# Designing an antibody against a DUF111 family protein

The target is a DUF111 family protein from Eubacteriales, possibly a single domain of it.

Target sequence: MNGEIFSYLYEKLFEIGALDVYTQSIYMKKNRPAVKLSVLCIEKDLNNICTEILKQTTTFGVRYKKLSRMVLERRNIKVKSKFGNIFIKVAYYDGRILKYTPEYEQCKEISKNFNIPIRVVYDEINHEISKYIKTLSKGD

Starting antibody Fv, numbered sequentially along each chain: VH: QVQLKQSGPGLVQPSQSLSITCTVSGFSLTTINVHWVRQSPGKGLEWLGVIWRDGDTYYNTPFTSRLSINKDNSKSQVFFKMNSLQSNDTAIYYCARDTPGLLDIFAYWGQGTLVTVSA VL: DILLTQSPVILSVSPGERVSFSCRASQSVGLALHWYQQRTNGSPRLLIKYVKILMDGIPSRFSGSGSGTDFTLSINSVESEDIADYYCQQGYGFILTFGAGTKLELK

Computed backbone of the complex, before any changes:
């Protein structure tokens, strides 16, 4: 029953705009086992998210807080490969590419489609990205 | 499960704007891209553009000046707007869901919206 | 833009016959070539992704082959439910394109 409720709640929370949803096993007062549900969202969606949590769980309240963080400038770019366009995240520092990361879901789906170990997919994707990045540097 | 339901009337006067809402269920607009494709009797299927999970948009070259795609993640709605319609814009307009890996493969389509631009 | 040329425009066959649909790309699209079926008044239905990977629920009489610029969709033994238009689509270029389609009809 609780597992079915959490599964439904996860799907619903993402449908109404949650950026991330995760759980942690905890122990409460009197050593009661419990689950801490955490949801990331933008401020616009806070009331809808909190309302859904209150409706779908036994909790009487939801605690929330605003977080600040420091992030590198990032953008998404596409790189051509034998698997088609490959979507990657690129992080910048001082106007130059500092690092890049292939998307996990993309590599996972390619791995499943072709029955290739995911690390091999990462290696092939990183190779194509490295080639692309080098062409940008030489264009200087 | 996964569904894309399209709204919208089919009749548009020349030079007017077209608006279609694609309401999705069974997946999150924060994790998956949504594309728009139209189909006309003489030209077949024509890719119009995409709104990415992060809100960035890309449009096919002929449509960049008159196409606008927006979304509301919390309402599970994607909004398609195209201005300055002419008779050759008569087509069936589809929204379509990308794969979770964003591979530009469309397993799920809306039912289509027939748009007729009167001569 | 990458042009996809499908041939023939119309295929007329008897039930049980083997048919093949051709899709030729104006440049290599790697493995990013996908096939769709569209029945009258229906939305496109993804049959095959990545040249030859059959989608769940698609009958095994459908198959795909090819590489680079030349691709083929085949139906081993045509059934009446296969009457539809068939389209190829490439996902290699930044601008996605479809072929003009091949209509399958019964004699």
């Amino acid at each position: 029953m609780n597992g079915e409720i959490f599964s439904y709640l996860y799907e619903k929370l993402f449908e109404i705009g949650a950026l991330d949803v995760y759980t942690q096993s905890i122990y409460m007062k009197k050593n009661r086992p419990a689950v801490k549900l955490s949801v990331l969202c933008i401020e616009k969606d806070l009331n809808n998210i909190c309302t859904e949590i209150l409706k779908q769980t036994t909790t009487f309240g939801v605690r929330y807080k605003k977080l600040s963080r420091m992030v590198l400038e990032r953008r998404n770019i596409k790189v051509k490969s034998k698997f088609g366009n490959i979507f990657i995240k690129v992080a910048y520092y001082d106007g130059r590419i500092l690092k890049y990361t292939p998307e996990y879901e993309q590599c996972k789906e390619i791995s499943k489609n072709f029955n290739i170990p995911i690390r091999v997919v990462y290696d092939e994707i990183n190779h194509e990205i490295s080639k692309y990045i080098k062409t940008l540097s030489k264009g200087d | 499960q996964v569904q894309l339901k399209q709204s919208g009337p089919g009749l548009v006067q020349p030079s007017q704007s077209l608006s279609i809402t694609c309401t999705v269920s069974g997946f999150s607009l924060t994790t998956i891209n949504v594309h728009w494709v139209r189909q006309s009797p003489g030209k077949g299927l024509e890719w119009l553009g995409v709104i990415w999970r992060d809100g960035d948009t890309y449009y096919n070259t002929p449509f960049t000046s008159r196409l606008s795609i927006n979304k509301d993640n919390s309402k599970s709605q994607v909004f398609f707007k195209m201005n300055s319609l002419q008779s050759n814009d008569t087509a069936i307009y589809y929204c379509a869901r990308d794969t979770p890996g964003l591979l530009d493969i469309f397993a799920y389509w809306g039912q289509g919206t027939l748009v007729t631009v009167s001569a | 833009d990458i042009l996809l040329t499908q041939s023939p425009v119309i295929l007329s066959v008897s039930p049980g016959e083997r048919v093949s649909f051709s899709c030729r790309a104006s440049q290599s699209v790697g493995l990013a070539l996908h096939w769709y079926q569209q029945r009258t008044n229906g939305s496109p239905r993804l049959l095959i992704k990545y040249v030859k990977i059959l989608m769940d629920g698609i009958p095994s009489r459908f198959s795909g082959s090819g590489s680079g610029t030349d691709f083929t969709l085949s139906i081993n033994s045509v059934e009446s439910e296969d009457i539809a238009d068939y389209y190829c689509q490439q996902g290699y270029g930044f601008i996605l394109t479809f072929g003009a389609g091949t209509k399958l009809e019964l004699k």

All structures and outcomes here are computed predictions, not laboratory measurements.

## Mutant 1

Heavy Arg53 (CDR-H2) forms a salt bridge with target Glu103 near the like-charged Lys89, while the heavy Gly101 backbone (CDR-H3) hydrogen-bonds to target Glu109. Is predicted binding worse or better with heavy Arg53Lys + Gly101Asn?

Result: Worse. The model cannot place the antibody reliably, so contacts offer no explanation. Only improvements are carried forward, and the starting design remains the current lead.

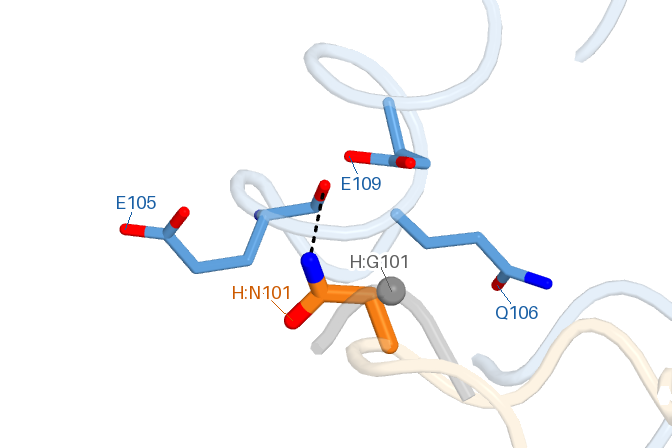
Heavy Gly101Asn beside target Glu105, Gln106 and Glu109, with the old side chain gray, the new orange and target residues blue. Throughout, dashed lines are the polar contacts of just the one model drawn; the discussion ignores those that don't recur across predictions.

## Mutant 2

Light Tyr50 (CDR-L2) touches target Phe83, Asn113 and Phe114; light Tyr92 (CDR-L3) touches target Lys80, Ser81 and Asn85. Say we engineer light Tyr50Arg + Tyr92Ile. Is a gain, a loss or no real change predicted?

Result: A large loss. No dependable pose emerges. Removing two aromatic rings plausibly costs packing.

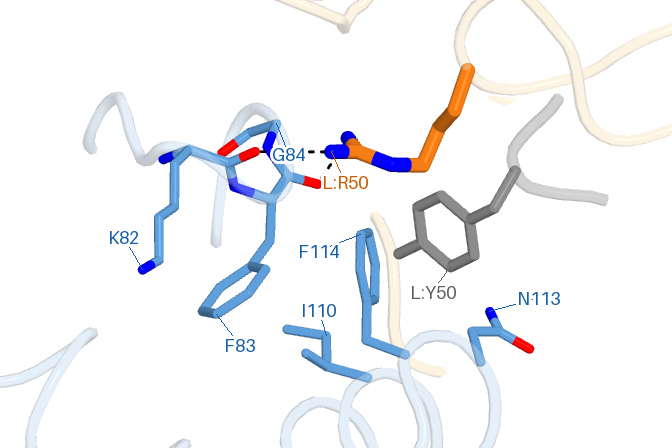
Light Tyr50Arg with target Phe83, Asn113 and Phe114.

## Mutant 3

Heavy Trp52 (CDR-H2) rests on target Asn76, Lys78 and Phe87, and light Gly91 (CDR-L3) hydrogen-bonds backbone to backbone with target Asn85. Does heavy Trp52Asp + light Gly91Ser weaken the predicted interaction?

Result: Yes, it weakens. The pose is uncertain, but a small, charged aspartate seems a poor replacement for tryptophan's broad face.

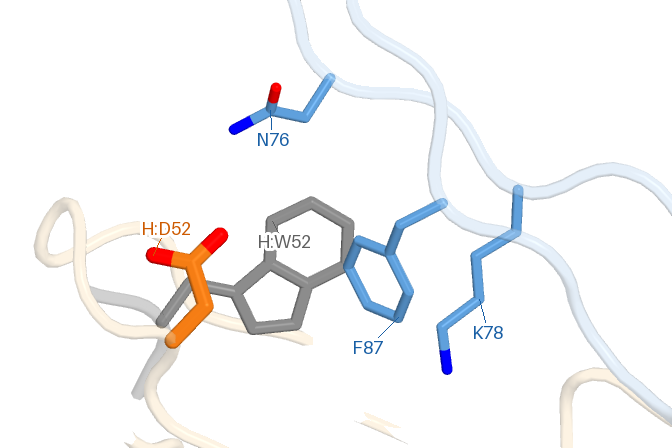
Heavy Trp52Asp with target Asn76, Lys78 and Phe87.

## Mutant 4

In CDR-H3, heavy Thr99 and Gly101 both hydrogen-bond to target Glu109. Is modelled binding worse or better with heavy Thr99Arg + Gly101Ala?

Result: Worse. Arg99 finds no stable partner despite the acidic helix nearby, and Ala101 packs against target Glu105. Losing both hydrogen bonds may explain the decline.

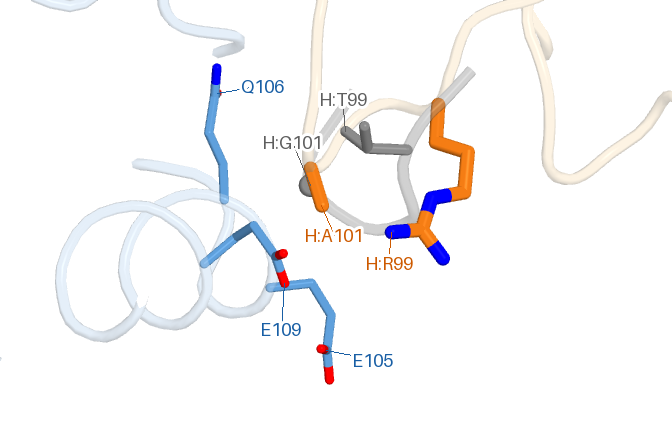
Heavy Thr99Arg + Gly101Ala with target Glu105, Gln106 and Glu109.

## Mutant 5

Light Leu31 (CDR-L1) contacts target Phe83 and Phe114 and the Lys82 backbone; heavy Gly101 bonds to target Glu109. Suppose we introduce heavy Gly101Asn + light Leu31Tyr. Should we expect a gain, a loss or no real change?

Result: A predicted gain, making this the current lead. Tyr31 keeps leucine's contacts and adds packing on target Lys82. Asn101 bonds to target Glu109 and reaches Glu105 and Gln106. The pose shifts, with heavy Ser28 leaving target Phe14 and heavy Arg53 settling on target Phe87. Both larger side chains probably cover more surface, though their contributions cannot be separated.

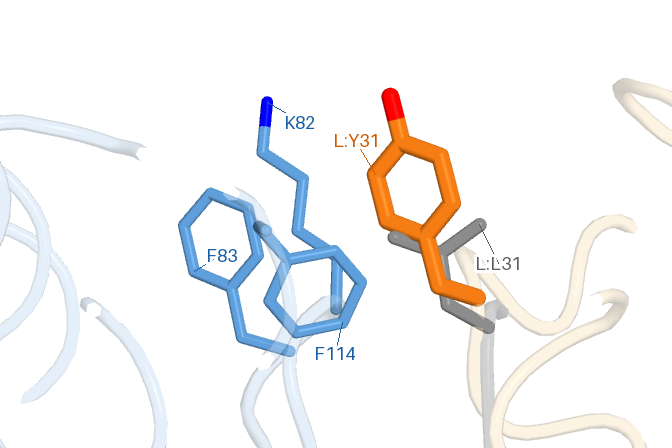
Light Leu31Tyr with target Lys82, Phe83 and Phe114.

## Mutant 6

Light Tyr50 now lies against target Phe83, Gly84 and Phe114, while light Gly93 (CDR-L3) grazes target Lys78, Lys80 and Asn85. Does light Tyr50Gln + Gly93Tyr weaken the modelled interaction?

Result: Yes, greatly. No trustworthy pose is found. Glutamine may cover the phenylalanines poorly, and tyrosine may crowd the space around position 93.

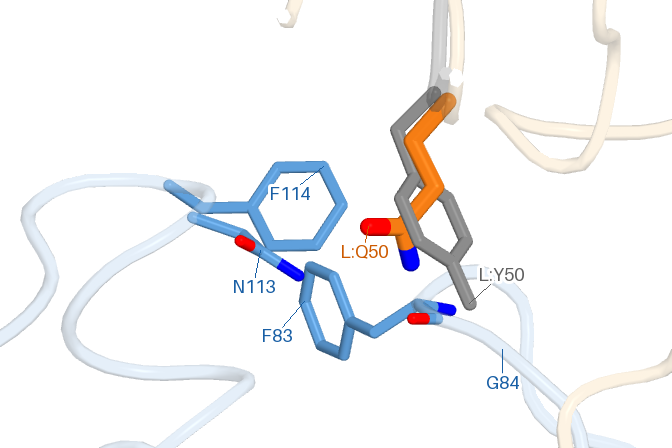
Light Tyr50Gln overlaid on the earlier design's pose, with target Phe83, Gly84 and Phe114.

## Mutant 7

Heavy Arg53 touches target Phe87. Heavy Leu103 (CDR-H3) packs against target Lys78, Asn85, Ile86 and Phe87, and bonds to the Asn85 backbone. Is predicted binding worse or better with heavy Arg53Lys + Leu103Ile?

Result: Better, and this becomes the current lead. Lys53 stays on Phe87, and Ile103 keeps leucine's contacts except Phe87. Heavy Asp54 gains contact with Phe87, and the light Gly93 backbone bonds to Lys78. These conservative substitutions may help their neighbors settle. Arg53Lys and Gly101Asn, unfavorable together in mutant 1, now coexist in the lead, so context matters.

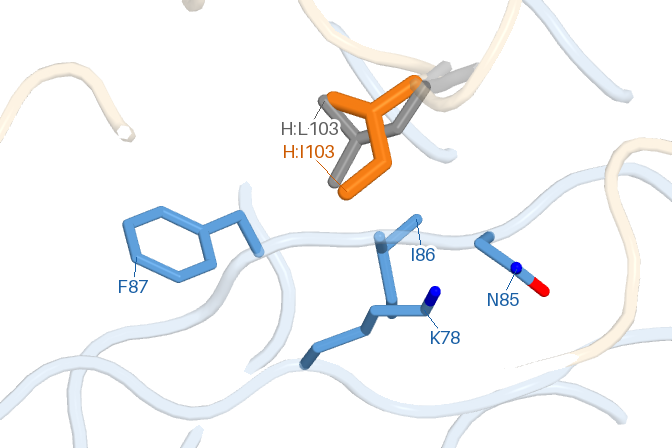
Heavy Leu103Ile with target Lys78, Asn85, Ile86 and Phe87.

## Mutant 8

Heavy Trp52 and Lys53 both touch target Phe87, and Trp52 also covers target Lys78. Say we engineer heavy Trp52Val + Lys53Trp. Is the prediction a gain, a loss or no real change?

Result: A loss. Both new residues touch Phe87, but neither covers Lys78, which also loses its bond to light Gly93. A tryptophan one position along apparently cannot do the same job.

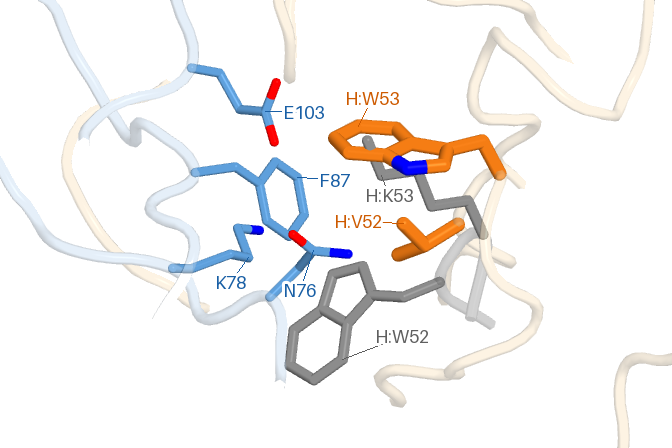
Heavy Trp52Val + Lys53Trp with target Asn76, Lys78 and Phe87.

## Mutant 9

Light Tyr50 covers target Phe83, Gly84 and Phe114, and the light Gly91 backbone bonds to target Asn85. Does light Tyr50Asp + Gly91Leu weaken the computed interaction?

Result: Yes, severely. The antibody's placement becomes unreliable. Charge against the aromatic patch or bulk beside Asn85 could be responsible.

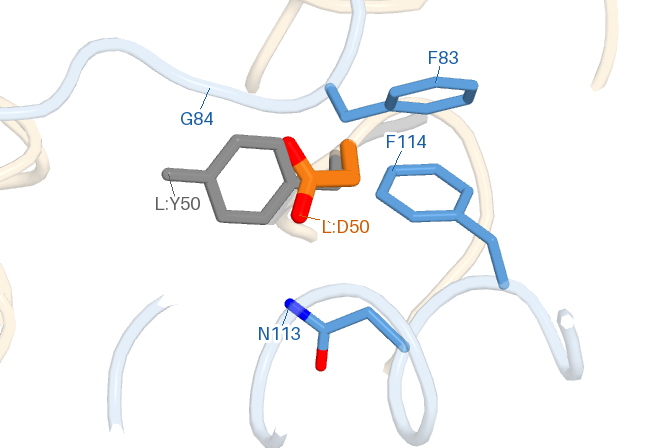
Light Tyr50Asp overlaid on the earlier design's pose, with target Phe83, Gly84 and Phe114.

## Mutant 10

Light Ile53 (CDR-L2) touches target Asn113, and light Tyr92 lies along the target loop at Lys80, Ser81 and Lys82. Is predicted binding worse or better with light Ile53Leu + Tyr92Asp?

Result: Much worse. Leu53 keeps its contact. Asp92 forms a salt bridge with Lys80 but leaves Ser81 and Lys82, while light Tyr31 and Tyr50 lose target Phe83. An exposed ion pair seems insufficient to replace that packing.

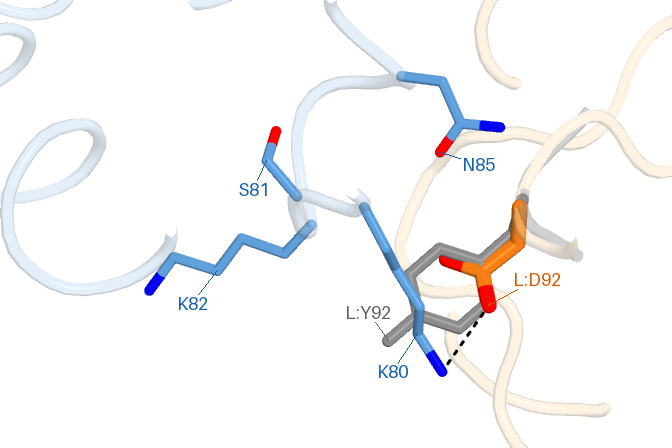
Light Tyr92Asp with target Lys80, Ser81 and Lys82.

## Mutant 11

Light Gly30 (CDR-L1) brushes target Lys82, and light Phe94 (CDR-L3) packs against target Lys78, Lys80 and Tyr132. Suppose we make light Gly30Asp + Phe94Arg. Does the model predict a gain, a loss or no real change?

Result: A large loss. Asp30 touches Lys82, but light Tyr31 loses its backbone bond there. Arg94 only skims Lys78; the lysines probably welcome a ring along their carbon chains more than another positive charge.

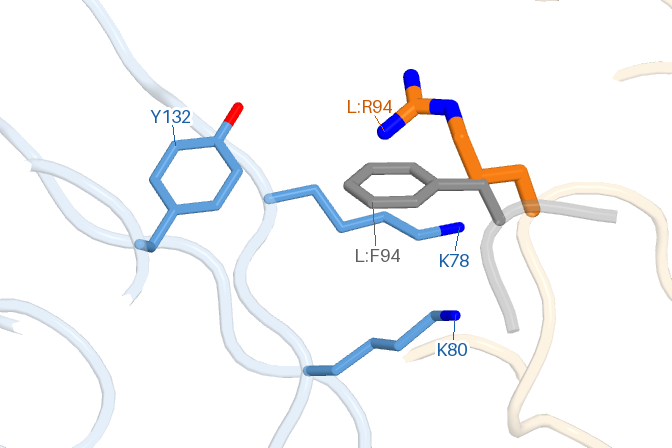
Light Phe94Arg with target Lys78, Lys80 and Tyr132.

## Mutant 12

Neither heavy Asp56 (CDR-H2) nor heavy Pro100 (CDR-H3) contacts the target consistently. Does heavy Asp56Glu + Pro100Tyr weaken the predicted interaction?

Result: Yes, it weakens. Glu56 finds no partner, and Tyr100 only grazes target Glu109. Heavy Asn101 loses target Gln106 and its bond to Glu109, suggesting that proline helps shape the loop.

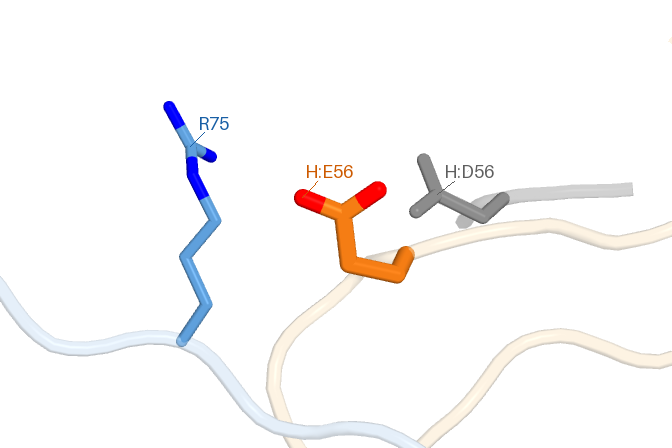
Heavy Asp56Glu with target Arg75.

## Mutant 13

Heavy Lys53 rests on target Phe87, and light Tyr92 spans target Lys80 to Lys82. Is modelled binding worse or better with heavy Lys53Ile + light Tyr92Gln?

Result: Much worse. Ile53 retains Phe87. Gln92 bonds to the target Ser81 backbone but gives up tyrosine's packing and its bond to target Asn85, a likely cost. Heavy Asn101 also loses its bond to target Glu109.

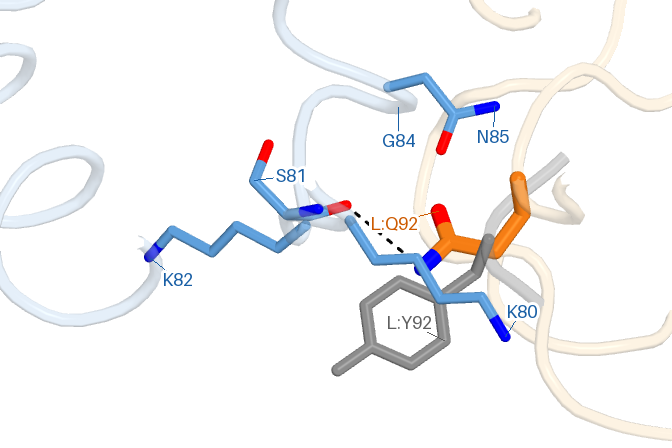
Light Tyr92Gln with target Lys80, Ser81, Lys82 and Asn85.

## Mutant 14

Heavy Leu102 (CDR-H3) packs against target Glu109 and Ile110, while light Tyr92 covers the target Lys80 loop. Say we engineer heavy Leu102Val + light Tyr92Gln. Is a gain, a loss or no real change predicted?

Result: A large loss. The shorter Val102 hardly reaches the helix, Gln92 again trades packing for a Ser81 bond, and heavy Ile103 loses its bond to target Asn85. Both substitutions probably loosen the fit.

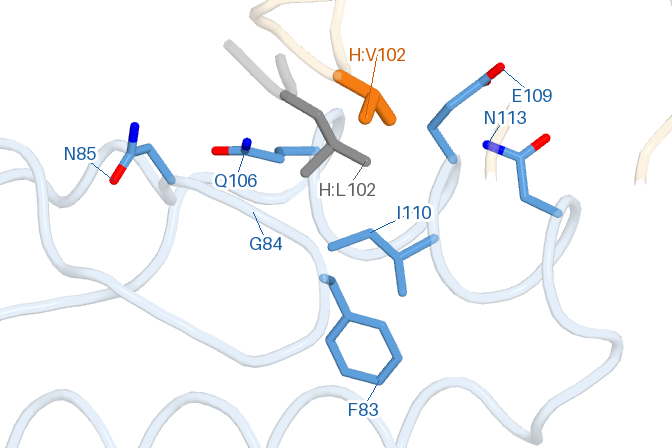
Heavy Leu102Val with target Gln106, Glu109 and Ile110.

## Mutant 15

Light Gly30 sits at the edge of target Lys82, and light Tyr50 covers target Phe83, Gly84 and Phe114. Does light Gly30Glu + Tyr50His weaken the predicted interaction?

Result: Yes, greatly. Glu30 touches Lys82. His50 bonds to the Phe83 backbone but packs only on Phe114, and light Tyr31 loses Phe83. The smaller, more polar ring may cover this patch inadequately.

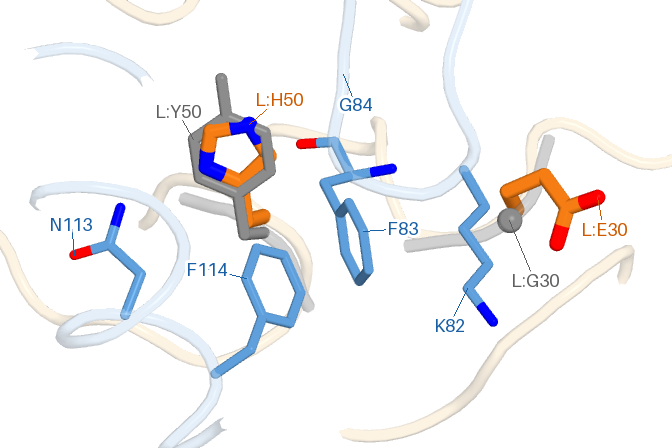
Light Gly30Glu + Tyr50His with target Lys82, Phe83 and Phe114.

## Mutant 16

Heavy Asn101 contacts target Glu105, Gln106 and Glu109, while light Lys49 (framework) brushes target Glu109 and Asn113. Is predicted binding worse or better with heavy Asn101Ser + light Lys49Ser?

Result: Much worse. Ser101 still bonds to Glu109 but loses Glu105 and Gln106, and Ser49 makes no lasting contact. Shorter reach and the removal of positive charge near an acidic helix may both contribute.

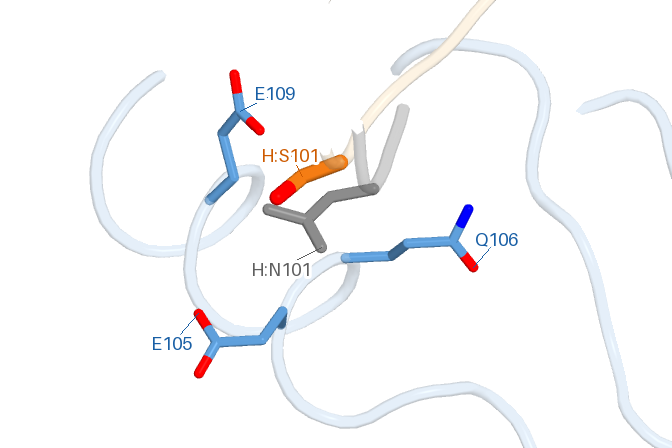
Heavy Asn101Ser with target Glu105, Gln106 and Glu109.

## The final design

The best design is mutant 7, carrying heavy Arg53Lys + Gly101Asn + Leu103Ile and light Leu31Tyr. Its predicted binding is far better than the starting design's, with moderate confidence in the interface.

Final sequence: VH: QVQLKQSGPGLVQPSQSLSITCTVSGFSLTTINVHWVRQSPGKGLEWLGVIWKDGDTYYNTPFTSRLSINKDNSKSQVFFKMNSLQSNDTAIYYCARDTPNLIDIFAYWGQGTLVTVSA VL: DILLTQSPVILSVSPGERVSFSCRASQSVGYALHWYQQRTNGSPRLLIKYVKILMDGIPSRFSGSGSGTDFTLSINSVESEDIADYYCQQGYGFILTFGAGTKLELK

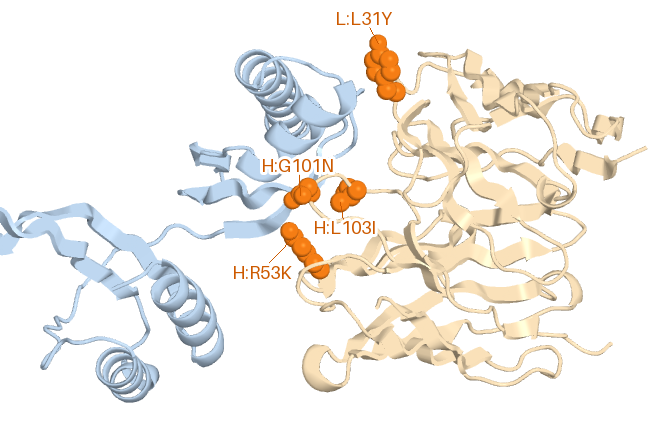
The final complex, with the target pale blue, the antibody pale orange and side chains that differ from the start as orange spheres.

## What this target wants

Because substitutions came in pairs, each position's preference is an inference.

The predictions favor aromatic residues around the target's Lys80 to Asn85 loop: light Tyr31 and Tyr50 against Phe83 and Phe114, light Tyr92 along Lys80 to Lys82, and light Phe94 against Lys78, Lys80 and Tyr132. They also favor keeping light Gly91 and Gly93, whose backbones bond to target Asn85 and Lys78.

On the target's strands, they favor heavy Trp52 over Lys78 and Phe87, heavy Lys53 on Phe87, and hydrophobic heavy Ile103 against Ile86. Heavy Asp104 supplies a salt bridge to Lys78. Along the target's helix, they favor polar heavy Asn101 bonding to Glu109, heavy Leu102 reaching Ile110, and heavy Pro100 retained beside them.

The predictions argue against trading aromatic packing for a lone salt bridge or hydrogen bond, enlarging light Gly30, Gly91 or Gly93, and shortening the side chains that reach the helix. Every mutant that replaces light Tyr50 or Tyr92 is predicted to bind far worse.